The target was a DUF4258 domain-containing protein from Rhodospirillaceae.

Target sequence: MARRNVPTPIFPAHTKRLHALVSAHDCGFKYTFHALEEMTKADILRNDVEYVLRRATVQKVEQNQFEETWNCVGSDMDERRLEIVVVAYEREIKIKIITAWVRRP

Starting nanobody, numbered sequentially along the chain: QVQLVESGGGLVQAGDSLRLSCAASGRTDDIDIMGWFRQAPGKERERVASIDAFFSKTDYADSVKGRFTISRDNAKRTLYLQMNTLKPEDTAVYYCAAIGPSREVYWGQGTQVTVSS

Predicted starting complex, target first:
Amino acid sequence: MARRNVPTPIFPAHTKRLHALVSAHDCGFKYTFHALEEMTKADILRNDVEYVLRRATVQKVEQNQFEETWNCVGSDMDERRLEIVVVAYEREIKIKIITAWVRRP
Amino acid sequence: QVQLVESGGGLVQAGDSLRLSCAASGRTDDIDIMGWFRQAPGKERERVASIDAFFSKTDYADSVKGRFTISRDNAKRTLYLQMNTLKPEDTAVYYCAAIGPSREVYWGQGTQVTVSS
């Protein structure tokens, strides 16, 4: 059976906003305690997260009672596919990292 | 698991002040946002105020801006809502809420605030 070559859905407007935010010179990156725990388990460094987010596409957008989260997907310098869940604070030029993991092929 | 317990509600006159408290217990290390919501009879629950400890960022509903102040005492694991210049339209059940690391939302039982003319 031939594999279906259908692009994974992306959010182009959110992707542009992500790149504009994380490319700002003074963008503040903050990590929740949970994010740091999950990153340690997966050998994901803060530099990996920053590298990936500059090139990632937003693949999911969810809203809860407090905040909107974006699932950002991209490759790190070691060609691992990472998924990183973030909250963007665009006015404050800050981004909160909620969790990160290595995607399975 | 996080437990939230509100206190400080009651019956007051228009123009009065009240201070609500919310005590958090359990696994509170992972809470990064807390807030107050309210629900008046026949209306949907609405966000009143929230505080994000990472950026010391507070946010307020337009209807309470300038009158209400949210604050958090991390040492006491307590969230406060100072409500000044209360109006009859502020009458509602007020709920404390907190968001955990997996984005699950924890709710308190609610405390009634009634503001008479």

All structures and binding outcomes here are computer predictions, and none was measured.

With G35P in round 1, the binder was predicted to bind less tightly. G35, in CDR1, had only grazed the target's F66, and the proline variant could not be placed reliably on the target. Proline restricts the backbone and removes an amide hydrogen, which may have disturbed the binder's local structure.

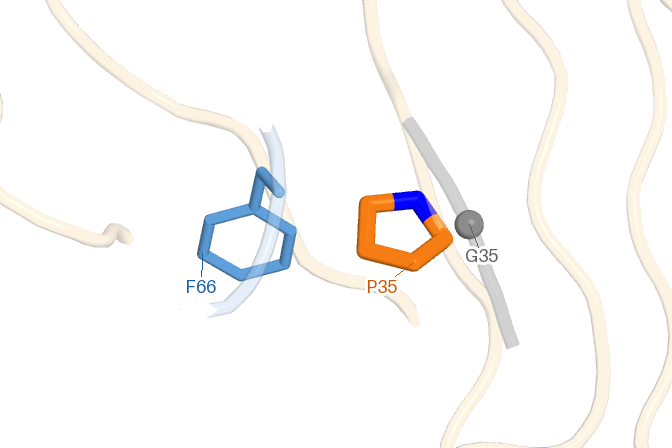
The binder's G35P is shown near the target's F66, with the old residue gray, the new one orange and target residues blue. Each close-up shows one of several predicted models, with close polar atoms joined by dashes; some don't hold up in repeat predictions, and the text doesn't count them.

Against the baseline, D30S and D52K in round 2 likely lost on binding, and their docking was uncertain. D30, in CDR1, had hardly met the target's F33, but D52, in CDR2, had formed a hydrogen bond to its Y89 and a salt bridge with its K96. A lysine facing K96 would replace attraction with repulsion, a plausible cause, though neither change was tested alone.

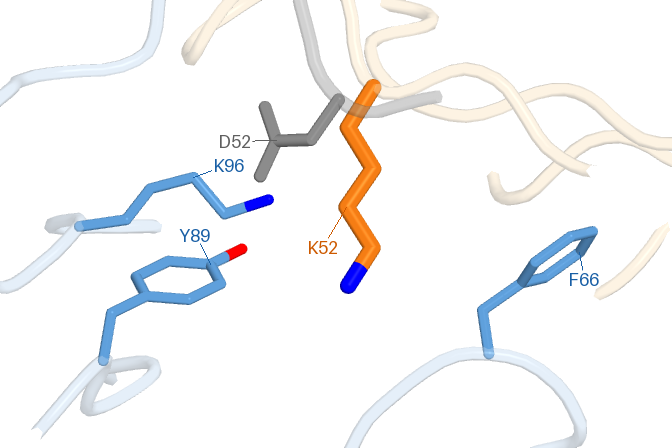
D52K is shown with the target's F66, Y89 and K96.

Per the model, D30F and R103F in round 3 probably impaired recognition. No dependable pose emerged. R103, in CDR3, had paired with the target's E67 and rested against I98, although it also lay near the like-charged K96. Phenylalanine cannot keep that salt bridge, but the new exposed ring at binder position 30 may also have contributed.

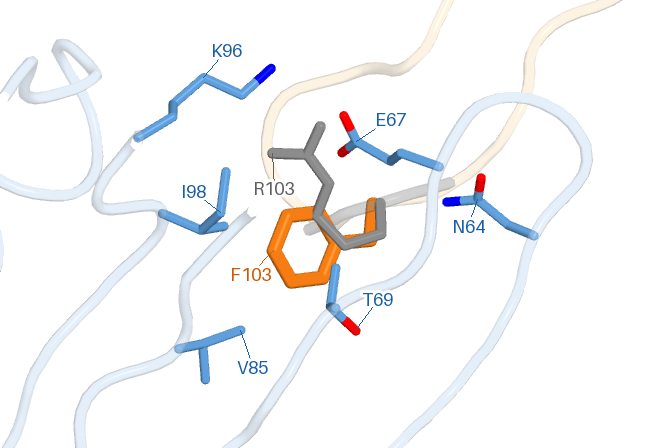
R103F is overlaid on the earlier pose, among target residues including E67, K96 and I98.

Round 4 combined G35I and D52Y, and predicted binding weakened. The model again found no convincing placement. Isoleucine added bulk where glycine had sat near the target's F66, while tyrosine removed the charge that had paired with its K96. Either could have been responsible.

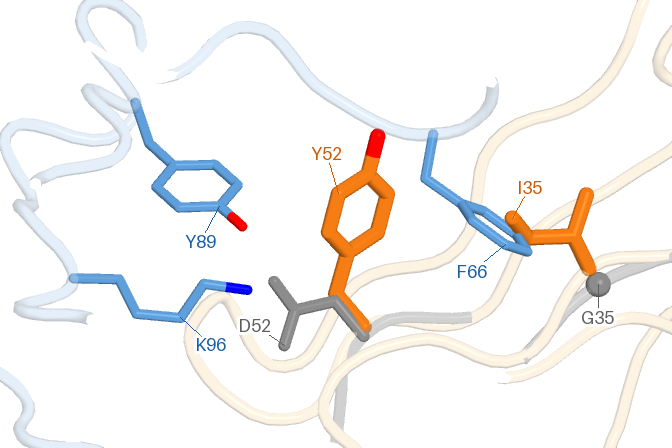
G35I and D52Y are overlaid on the earlier pose beside the target's F66, Y89 and K96.

D52E, in round 5, likely tied with the baseline on binding. The longer acid kept the salt bridge to the target's K96 and lay against Y89 instead of hydrogen bonding to it, while the binder's I33 gained contact with the target's E67. This suggested that charge mattered more here than exact length. The starting design remained the baseline.

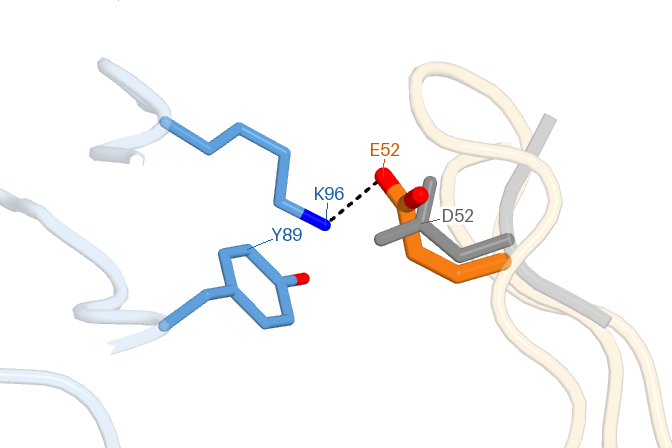
D52E is shown with the target's Y89 and K96.

In round 6, I99L and P101Y, both in CDR3, probably enhanced recognition according to the model. L99 kept isoleucine's contacts with the target's F66 and E67 and also reached N64. Y101 covered the target's T32 as well as H34, where proline had met only H34. The broader coverage may explain the gain, even though the binder's K57 lost some contact with the target's E92. Both changes entered the baseline.

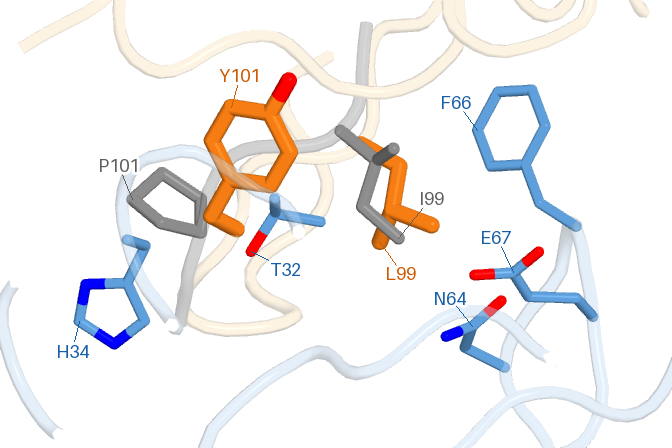
I99L and P101Y are shown with the target's T32, H34, N64, F66 and E67.

With the CDR2 changes F54V and K57A in round 7, the binder appeared in the model to bind about as tightly. F54 had lain against the target's Y31, whereas valine met T32 and K96. Alanine gave up the salt bridge to the target's E92, and the binder's D52 now sat near the like-charged E67 of the target. The E92 bridge seemed dispensable, unless valine compensated for it. Neither change was kept.

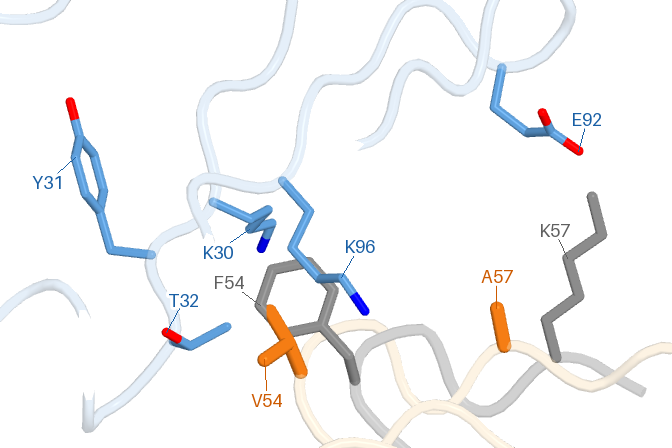
F54V and K57A are shown with the target's K30, Y31, T32, E92 and K96.

Round 8 brought I33M in CDR1 and F55V in CDR2, which likely beat the baseline on binding. M33 met the target's F66 and E67, just as isoleucine had. In the baseline, F55 had contacted only the target's K30, but valine also reached Y89 and K96. A closer fit against that ring and the lysines' hydrocarbon stems may have helped, though methionine's share could not be separated. Both changes were carried forward, despite the binder's D52 lying near the target's E67.

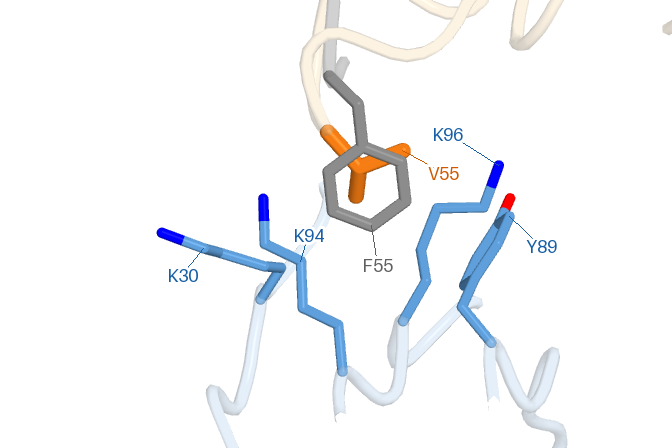
F55V is shown with the target's K30, Y89, K94 and K96.

The model indicated that M33D and F54L, in round 9, probably impaired recognition. The binder adopted a different pose. D33 left the target's F66 and E67 for T32 and F33, hydrogen bonding to the F33 backbone. L54 met only the target's Y89, where phenylalanine had spanned K30, Y31, T32 and K96. An acid would plausibly be unwelcome beside an aromatic ring and another acid, but the shift could not be assigned to one change.

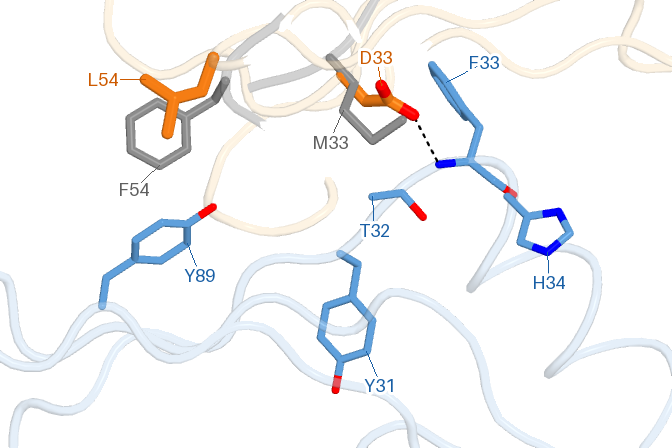
M33D and F54L are shown near the target's Y31, T32, F33, H34 and Y89, with the old binder overlaid on the new pose.

With L99W in round 10, the binder was predicted to bind far less tightly. Leucine had fitted against the target's N64, F66 and E67, and with tryptophan the complex could not be modelled with confidence. The large, rigid indole was probably too much for that space.

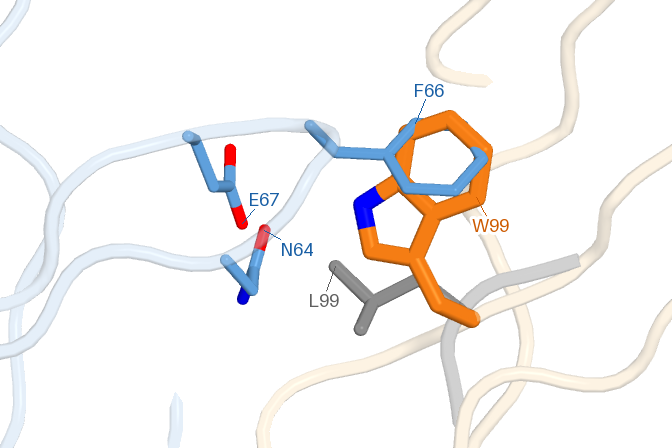
L99W is overlaid on the earlier pose beside the target's N64, F66 and E67.

Against the baseline, A98T and L99I in round 11 likely lost on binding. CDR3 position 98 only brushed the target's F66 with either side chain. I99 kept F66 but lost N64 and E67. Elsewhere, the binder's S50 left F66, and its F54 moved from the target's Y31 and T32 toward Y89 and K94. Together with round 6, this suggested that leucine's branching suited position 99 better, although isoleucine and leucine were never compared in isolation.

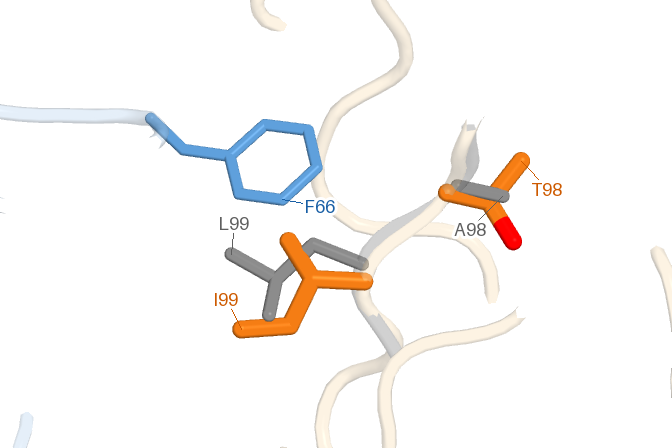
A98T and L99I are shown near the target's F66, with the old binder overlaid on the new pose.

Per the model, V55I and Y101A in round 12 probably left recognition intact. I55 kept the target's Y89 and traded K30 and K96 for K94, to which its backbone formed a hydrogen bond. A101 retained the target's H34 but lost T32, and the binder's L99 lost contact with the target's N64. Either the effects offset each other or the tyrosine contributed little. The baseline stood.

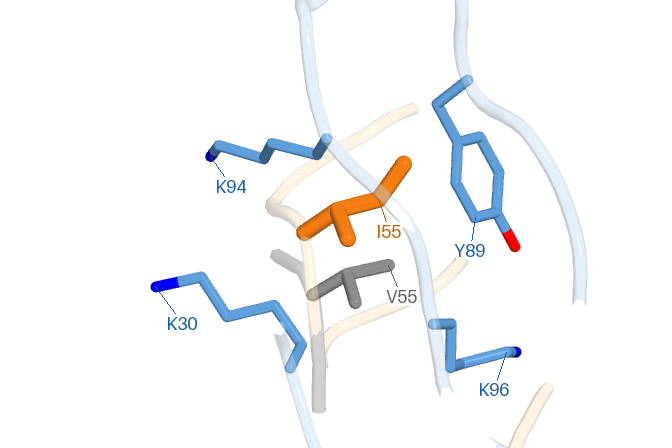
V55I is shown with the target's K30, Y89, K94 and K96.

With V55M in round 13, predicted binding became far tighter. Methionine kept valine's contacts with the target's K30, Y89 and K96 and added K94. The binder's D52 lost its hydrogen bond to Y89 but also escaped the nearby charge of the target's E67. The starting phenylalanine had once reached the same four residues, so the advantage probably lay in how well a flexible, unbranched chain settled among them. V55M joined the baseline.

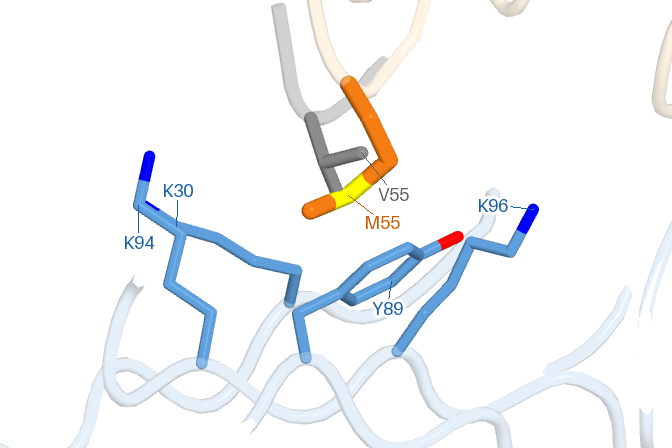
V55M is shown with the target's K30, Y89, K94 and K96.

Round 14 paired F54I with L99A and likely fell behind the baseline on binding. I54 kept the target's K30, T32 and K96 but lost Y31, while A99 reached only F66. The binder's Y101 also left T32, and its D30 and D52 came near the target's acidic E37 and E67, respectively. Since valine at 54 had been tolerated in round 7, the shortened residue 99 was the likelier cause, though this remained an inference.

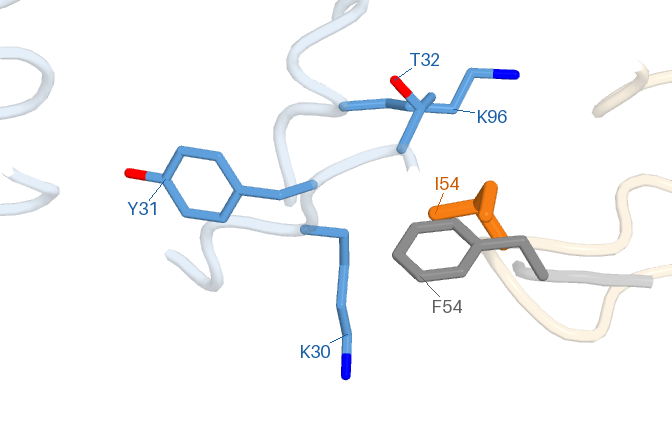
F54I is shown with the target's K30, Y31, T32 and K96.

In the model, the CDR3 changes A97F and Y101F in round 15 probably impaired recognition severely. F97 still met the target's F66, but the binder's M33 and S50 both lost it. F101 moved off the target's H34 to lie against K30, T32 and F33, forming a backbone hydrogen bond with F33. The bulkier residue 97 may have crowded its neighbors away from F66, though the missing hydroxyl at 101 could also have mattered.

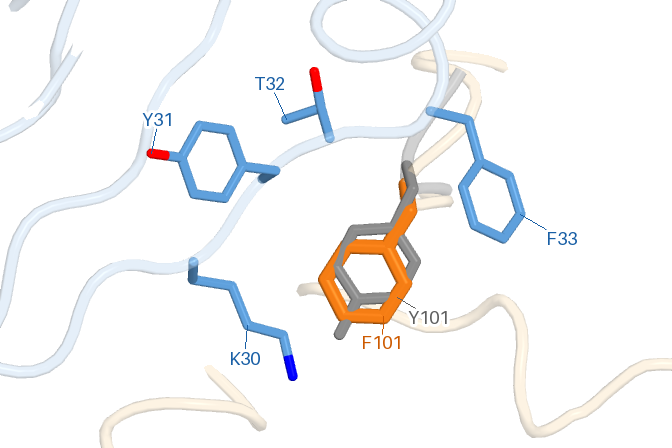
Y101F is shown near the target's K30, Y31, T32 and F33, with the old binder overlaid on the new pose.

With K57H and A97L in round 16, the binder was expected to bind far less tightly. H57 stayed against the target's Y89 but lost the E92 salt bridge. L97 reached the target's Q65 as well as F66, yet the binder's L99 lost contact with the target's E67, and its R103 with T69 and I98. Losing the E92 bridge had been tolerated in round 7, so extra bulk at 97 was again the stronger suspect, though not isolated.

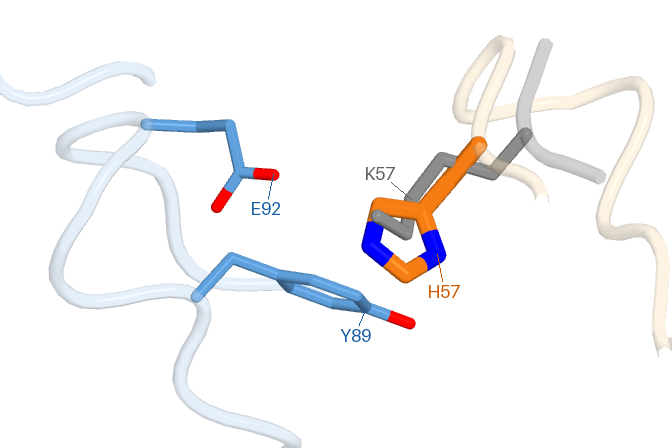
K57H is shown with the target's Y89 and E92.

The best design was the round 13 baseline, carrying I33M, F55M, I99L and P101Y relative to the start. It had a confidently modelled interface and was predicted to bind far better than the starting nanobody.

Final sequence: QVQLVESGGGLVQAGDSLRLSCAASGRTDDIDMMGWFRQAPGKERERVASIDAFMSKTDYADSVKGRFTISRDNAKRTLYLQMNTLKPEDTAVYYCAALGYSREVYWGQGTQVTVSS

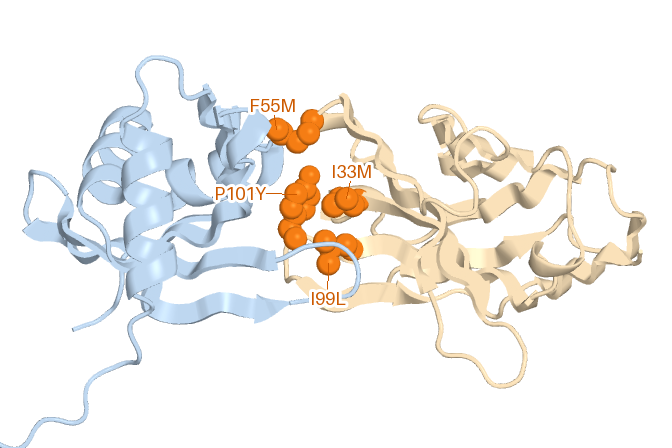
The whole final complex is shown with the target pale blue, the binder pale orange and the side chains that differ from the start as orange spheres.

Overall, the predictions favored a close, uncrowded fit around the target's F66, supplied by the binder's M33, F37, S50, A97, L99 and V105, with F37 and W107 against the neighboring Q65. Leucine suited binder position 99, and the better designs kept alanine at 97 and glycine at 35. On the target's patch of K30, Y89, K94 and K96, methionine at binder position 55 gave the clearest single gain. The favored designs also retained acids at binder positions 32 and 52 for the target's K96, and R103 for its E67. Binder positions 54, 57 and 101 seemed more forgiving, with F54 and Y101 covering the target's T32 region and K57 pairing with its E92. The predictions argued against tryptophan at binder position 99 and proline at 35. Less certainly, since these came in pairs, they disfavored bulk at 35 or 97, alanine at 99, an acid at 33, and loss of the native charge at 52 or 103.